# Minibinder design against a STAS-like domain

The target is the STAS-like domain-containing protein from Fusobacterium varium.

Target sequence: MEIKINMKEFFKSEFLISSEKGEILFKRVNEEINKGNKIELDFSGVKSTITAFFFSAYAPLFRNYKKEEIKKVVKFKNLNIGSVQQIETVENISKKFYKGV

Starting binder sequence: DSEYIVDYVKSTLKKLSPELEKYAKNGEGNIEEAIKIYNKKFDIYLKIYELVDEDDEEGVKKAYRYFLKLSEKLKKLLN

Modelled complex:
């Protein structure tokens, strides 16, 4: 089953600029993955994100799941260029950051 | 002490998240610049973490000085 969440509606904000919001999103995404669901995160209408948001929301999945597995079950839609770069940064360093520091 | 620098930078960034949200609520016109500076500081934190892992003390000191320079820039913007 695929769950679709609009980020602007979920947070009631155009700004995803806190690690706290990131932690909230992680809990929901992790819950859906544990249920065996796929999840689509729609960023339509989101004006700004920060790397800390994705580091809190997305990076912790790499602790428990392979990258290939994550990409099959978590989809990002309608990202602006800044958000794409932030996600790529998180992906590139998540393995090092979660190696048991 | 490089590990102290990593902890300080990490703690500083965690405290900044709620300040950015407060700023976005009050000073919407400058929020994009503030986010840009915050993102640069976060990238430096991740770089410092890597440099400490590599035992590159001079790299850590250079990155930390740049982090502090960005801290001053952001402080002026948020005030």
């Amino acid at each position: 089953m695929e769950i679709k969440i609009n980020m602007k509606e979920f947070f009631k904000s155009e700004f995803l600029i806190s690690s706290e919001k990131g932690e909230i999103l992680f809990k929901r995404v992790n819950e859906e993955i544990n249920k065996g669901n796929k999840i689509e995160l729609d960023f339509s209408g989101v004006k700004s994100t920060i790397t800390a948001f994705f580091f809190s929301a997305y990076a912790p999945l790499f602790r428990n799941y392979k990258k290939e597995e994550i990409k099959k079950v978590v989809k990002f839609k309608n990202l602006n260029i800044g958000s794409v770069q932030q996600i790529e940064t998180v992906e590139n360093i998540s393995k090092k950051f979660y190696k048991g520091v | 002490d490089s590990e102290y620098i990593v902890d300080y930078v990490k703690s500083t960034l965690k405290k900044l998240s709620p300040e950015l949200e407060k700023y976005a609520k009050n000073g919407e016109g400058n929020i994009e610049e503030a986010i840009k500076i915050y993102n640069k500081k976060f990238d430096i934190y991740l770089k410092i973490y890597e440099l400490v892992d590599e035992d590159d003390e001079e790299g850590v000191k250079k990155a930390y000085r740049y982090f502090l320079k960005l801290s001053e820039k952001l402080k002026k913007l948020l005030n």

All structures and outcomes described here come from computation, and none has been measured.

## Binder helices and the target's Ile17 and Thr51 regions

The first step, Glu21Asp + Ile31Tyr + Phe42Val, is a predicted loss against the starting binder, which serves as the reference until a design improves on it. Neither has a reliably modelled position on the target, so contacts cannot explain the result.

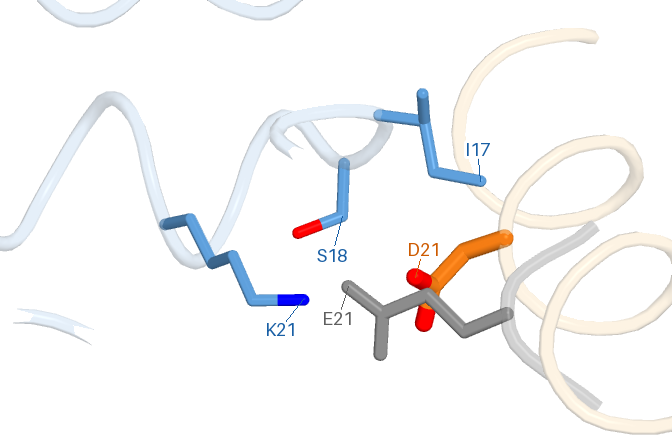
Glu21Asp with target Ile17, Ser18 and Lys21, showing the old side chain in gray, the new one in orange and target residues in blue. Each close-up shows one of several predicted models, with close polar atoms joined by dashes; the description keeps to bonds found in a majority of the models.

Glu54Asp + Glu72Lys leaves the prediction about level, and the reference stays. The edits shorten an acid in binder helix 2 and reverse a charge in helix 3, but the binder's placement remains uncertain.

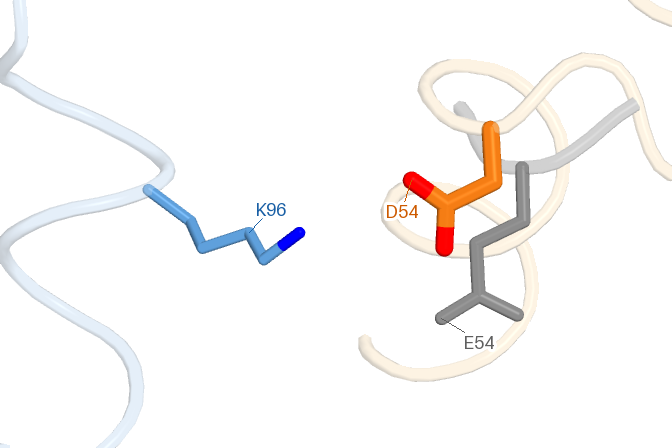
Glu54Asp with target Lys96.

Asn39Thr + Phe42Asn, both in helix 2, comes out behind in the prediction and is dropped. There is still no dependable interface to inspect. Both losses so far remove binder Phe42, which suggests that its ring matters, though neither isolates it.

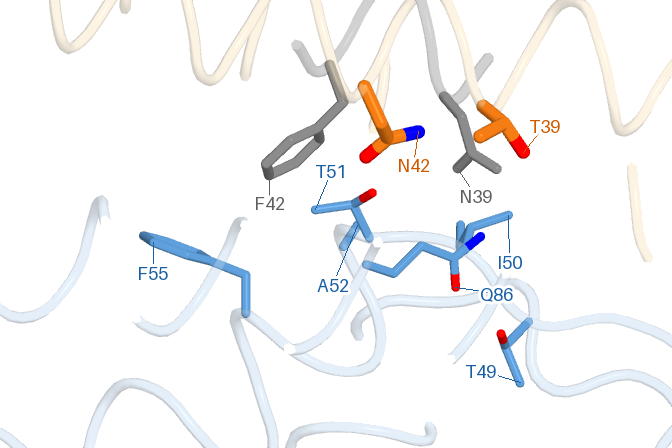
Asn39Thr + Phe42Asn with target Ile50, Thr51, Ala52, Phe55 and Gln86.

With Glu21Lys + Asn39His, predicted binding is weaker, so the starting design remains the reference. The charge reversal in helix 1 and the new ring in helix 2 give no settled arrangement from which to read a cause.

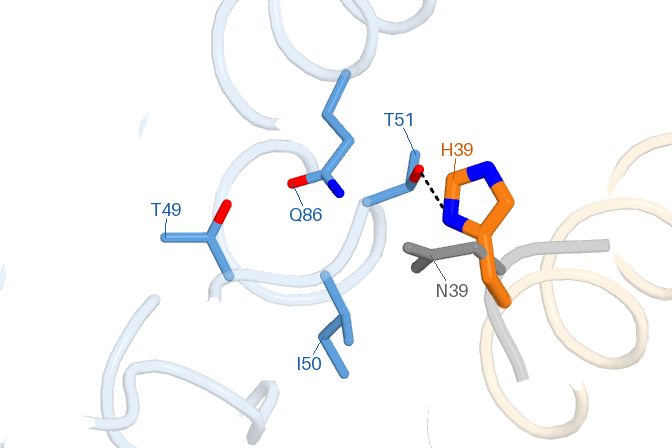
Asn39His with target Thr49, Ile50, Thr51 and Gln86.

Pro18Gly + Asn39Asp + Asp53Met brings a large predicted gain and becomes the reference. The binder now takes a well-defined position. Its Asp39, in helix 2, rests against target Ile50 and Thr51 and forms hydrogen bonds with the Thr51 backbone and the Thr51 and Gln86 side chains. Binder Gly18 and Met53 make no consistent target contact. A carboxylate suits such a cluster of hydrogen-bond donors, making Asp39 a plausible cause, but the edits are not tested separately.

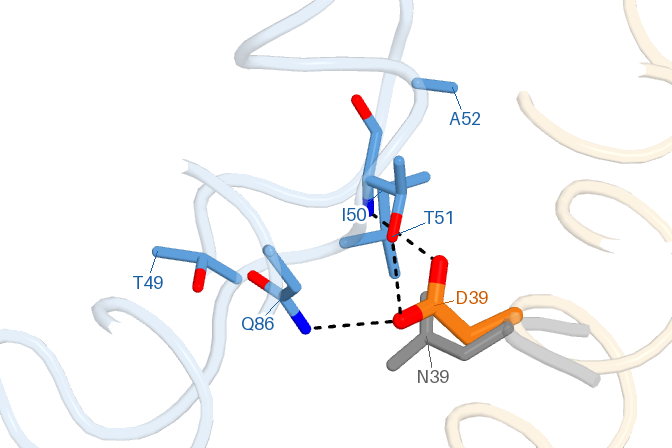
Asn39Asp with target Thr49, Ile50, Thr51, Ala52 and Gln86.

## Along the faces of helices 1 and 2

Leu20Ser + Glu50Leu is computed to be strongly unfavorable and is discarded. In the reference, binder Leu20 in helix 1 lies against target Ile17, while binder Glu50 in helix 2 contacts target Ile93 and forms a salt bridge with Lys96. After the edits, the binder has no clear placement, perhaps because it gives up a hydrophobic contact and a charge pair at once.

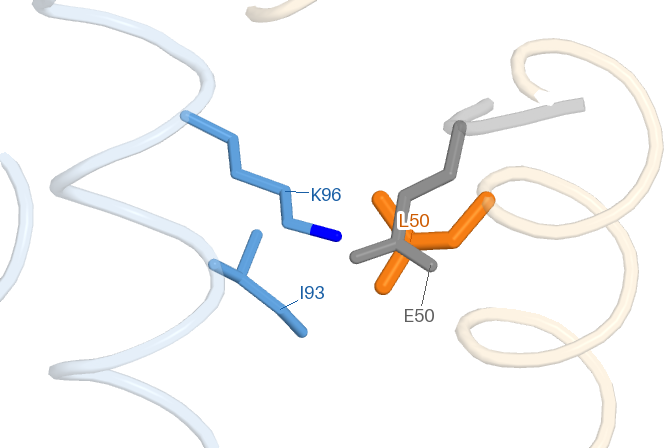
Glu50Leu with target Ile93 and Lys96.

Leu13Ala + Asp43Lys comes out ahead in the prediction and is carried forward. In binder helix 1, Leu13 has no lasting target contact, whereas Ala13 grazes target Ser19 and Ala52. In helix 2, Asp43 only brushes target Thr51 and Thr89, whereas the longer Lys43 settles against Thr51.

Elsewhere, binder Ile5 and Val6 gain packing with target Phe97, and Val6 also with Tyr98. Binder Tyr38, Asp39 and Leu46 lose packing with target Ile50, Thr51 and Phe55, respectively. The smaller alanine may let helix 1 sit closer, though either edit could drive the gain.

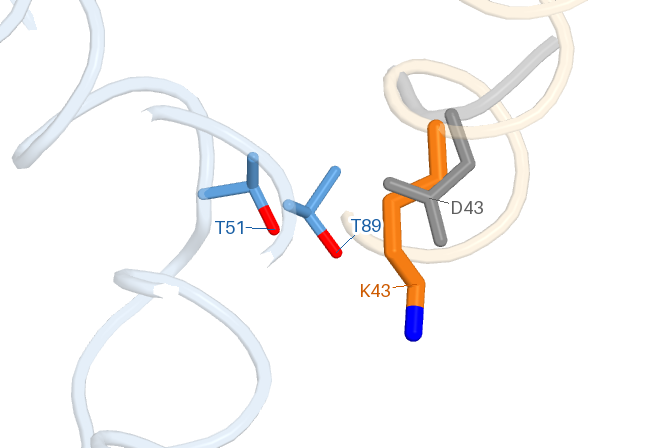
Asp43Lys with target Thr51 and Thr89.

Ser2Val + Glu54Asp gives a predicted loss and is not kept. At the start of helix 1, binder Ser2 hydrogen-bonds to the backbone of target Phe97, whereas Val2 offers only packing with that residue. Binder Asp54 preserves the salt bridge to target Lys96. Binder Val6, Val9 and Lys43 lose their packing with target Tyr98, Phe97 and Thr51, respectively, which may outweigh the return of binder Leu46 to target Phe55.

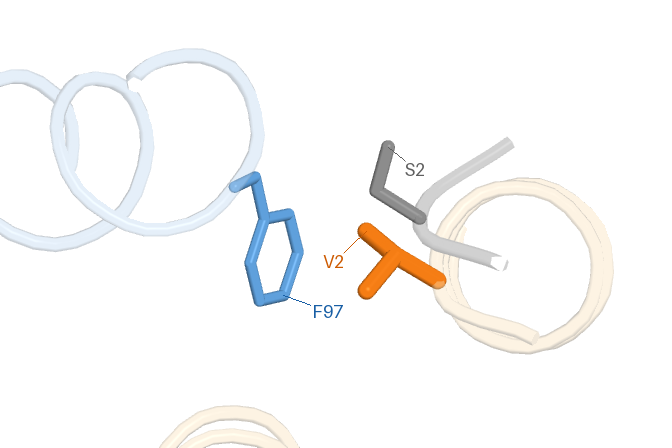
Ser2Val with target Phe97.

Predicted binding is much weaker with Glu21Pro + Lys43Met, and the reference stands. Before the edits, binder Glu21 contacts target Ile17, hydrogen-bonds to Ser18 and pairs with Lys21, despite the like charge of target Glu20 nearby. Binder Lys43 rests on target Thr51. Afterward, the binder cannot be placed reliably. Proline cannot make those polar interactions and may distort helix 1, but Met43 could also contribute.

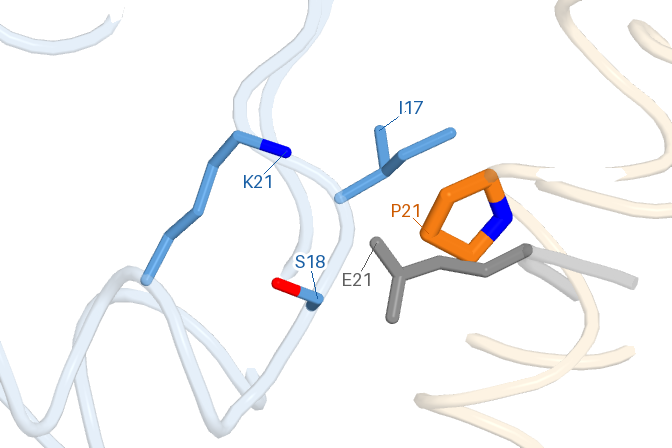
Glu21Pro with target Ile17, Ser18 and Lys21.

## The aromatic patch at target Phe55, Phe97 and Tyr98

Ser2Glu + Val6Ala falls far behind in the prediction and is set aside. Binder Glu2 lies against target Phe97 and Lys99 but lacks the backbone hydrogen bond that serine makes. Binder Val6 reaches both target Phe97 and Tyr98, while Ala6 retains only Tyr98. Poorer hydrophobic cover of Phe97 is a likely factor, although the edits' effects cannot be separated.

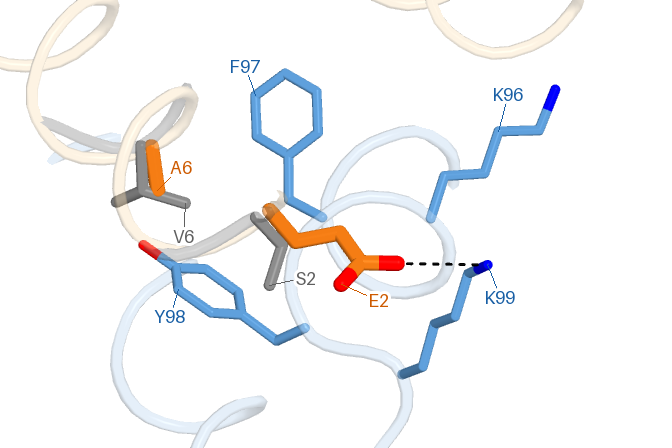
Ser2Glu + Val6Ala with target Lys96, Phe97, Tyr98 and Lys99.

Val9Thr + Tyr49Val is computed to be favorable and becomes the reference. Both binder positions keep their partners: residue 9 in helix 1 meets target Phe55 and Phe97, and residue 49 in helix 2 meets Phe97. Threonine preserves valine's branched shape, and Val49 offers a nonpolar surface with less bulk than tyrosine. Elsewhere, binder Glu50 loses its packing with target Ile93, so the contacts do not account for the gain.

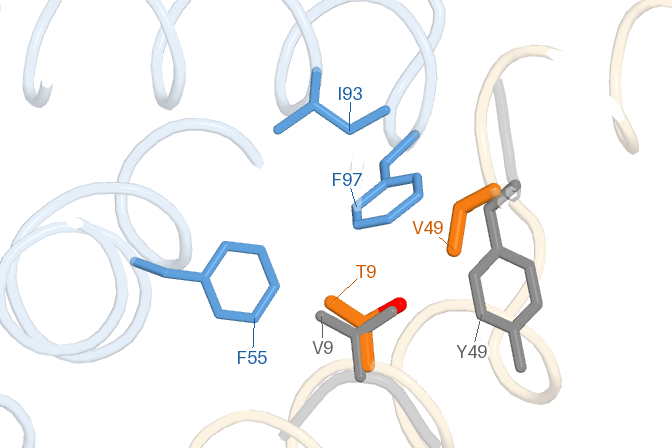
Val9Thr + Tyr49Val with target Phe55, Ile93 and Phe97.

Thr9Ser + Ala13Trp produces a large predicted loss and is dropped. Lacking threonine's methyl group, binder Ser9 loses hold of target Phe55 and Phe97. Binder Ala13 lightly touches target Ser19, Ala52 and Phe55, while the far larger Trp13 only skims Ser19. Binder Ile5 and Val6 also come off target Phe97, and Leu20 off target Ile50, although binder Tyr38 and Leu46 pick up target Ile50 and Phe55. This partly reverses the shift seen with Leu13Ala + Asp43Lys, suggesting that bulk at position 13 holds helix 1 away.

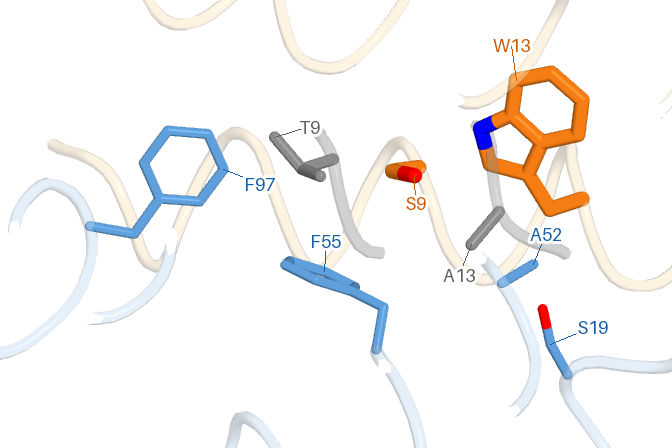
Thr9Ser + Ala13Trp with target Ser19, Ala52, Phe55 and Phe97.

With Asp1Ser + Ser2Val + Ile5Leu, predicted binding is stronger, and all three edits enter the reference. Binder residue 1 has no stable target contact in either form. Val2 sits against target Phe97, which Ser2 by now only grazes. Meanwhile, Leu5 touches that residue more lightly than Ile5 does, and binder Thr9 loses its packing there. Ser2Val is also part of an earlier losing step, where it costs a hydrogen bond. Here there is no such bond to lose, which may explain the difference, as may the accompanying edits.

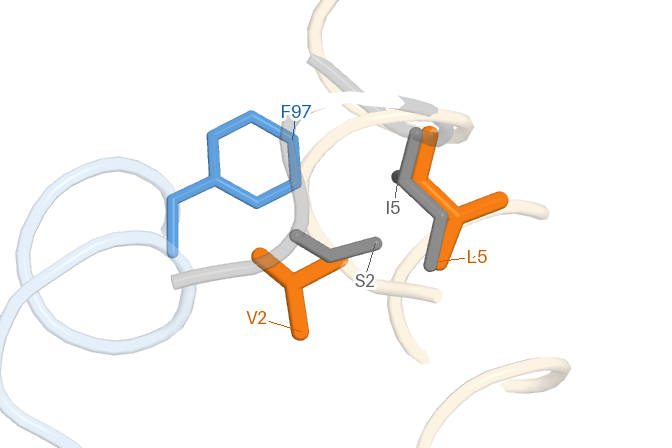
Ser2Val + Ile5Leu with target Phe97.

Val6Leu + Phe67Tyr makes no appreciable difference to the prediction and is not adopted. Binder Leu6 keeps valine's contact with target Phe97 and adds Tyr98, while binder Thr9 regains Phe97. Position 67, in helix 3, does not engage the target with either ring. The added packing brings no evident benefit.

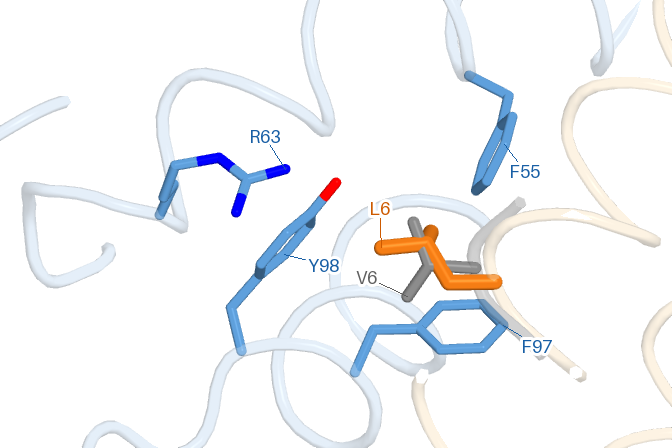
Val6Leu with target Phe55, Arg63, Phe97 and Tyr98.

## The two ends of helix 1

Lys22Arg + Asn26Glu is computed to be roughly neutral, leaving the reference unchanged. Neither helix 1 position holds a target contact before or after, which fits their apparent tolerance of these edits.

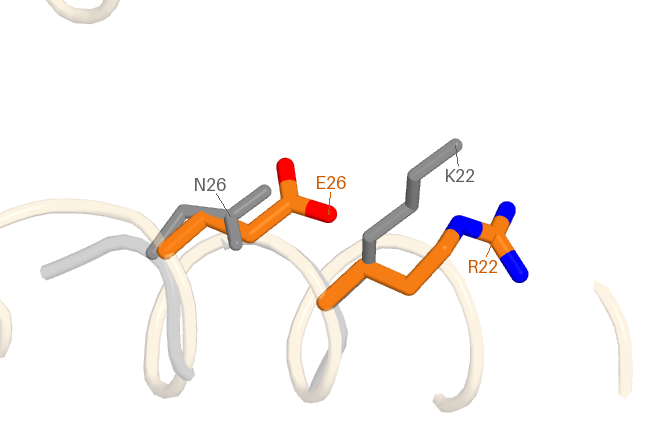
Lys22Arg + Asn26Glu, with no target residue near enough to draw.

Val6Leu + Ala24Val comes out about even in the prediction and is not kept. Binder Leu6 again adds target Tyr98, and binder Thr9 again recovers target Phe97. Val24 turns alanine's glancing contact with target Ile17 into fuller packing, while binder Met53 loses its packing with target Lys96. These changes may offset each other or simply matter little.

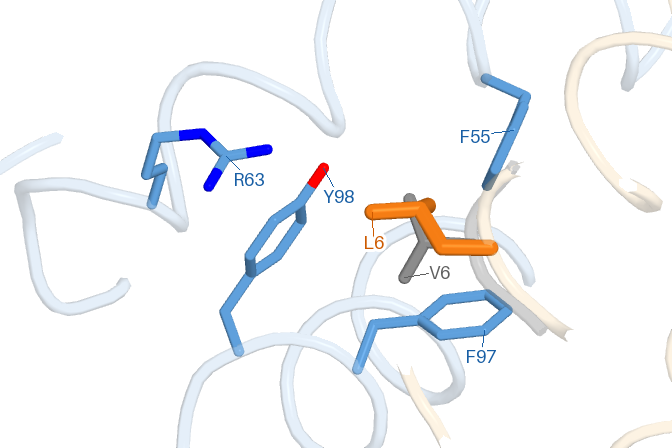
Val6Leu with target Phe55, Arg63, Phe97 and Tyr98.

## The whole interface

The best design comes out far ahead of the start in the prediction and has a confidently modelled interface. It carries Asp1Ser + Ser2Val + Ile5Leu + Val9Thr + Leu13Ala + Pro18Gly + Asn39Asp + Asp43Lys + Tyr49Val + Asp53Met.

Final binder sequence: SVEYLVDYTKSTAKKLSGELEKYAKNGEGNIEEAIKIYDKKFKIYLKIVELVMEDDEEGVKKAYRYFLKLSEKLKKLLN

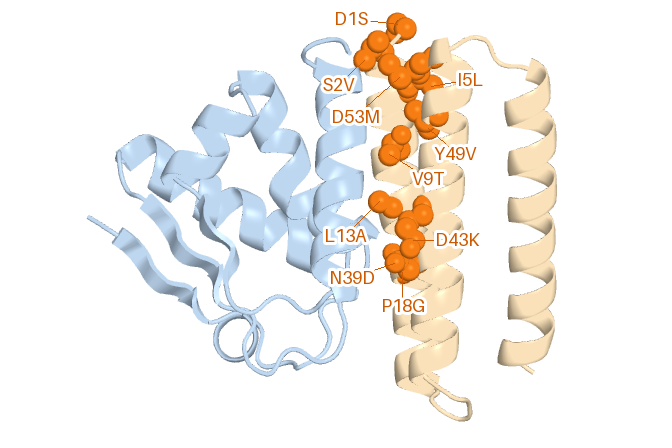
The final complex, with the target in pale blue, the binder in pale orange and side chains that differ from the start as orange spheres.

The predictions favor a binder that combines polar anchors with nonpolar cover, though every step combines edits and single-position preferences remain inferences. Binder Asp39 supplies hydrogen-bond acceptors for target Thr51 and Gln86, with binder Lys43 alongside. Acids at binder positions 50 and 54 pair with target Lys96. Binder Ser17, Glu21 and Glu32 hydrogen-bond to target Ser19, Ser18 and Ser48, respectively.

For nonpolar cover, the favored design surrounds target Phe97 with binder Val2, Val6, Val49 and Met53, and meets target Phe55 with branched Thr9 and aromatic Phe42. Binder Leu20 and Ile35 cover target Ile17, and binder Leu46 covers target Ile93.

The predictions argue against bulk at binder position 13, shrinking positions 6, 9 or 42, proline at 21, and making position 20 polar while removing the acid at 50. Enlarging Val6 or Ala24 brings no predicted gain in the combinations tried.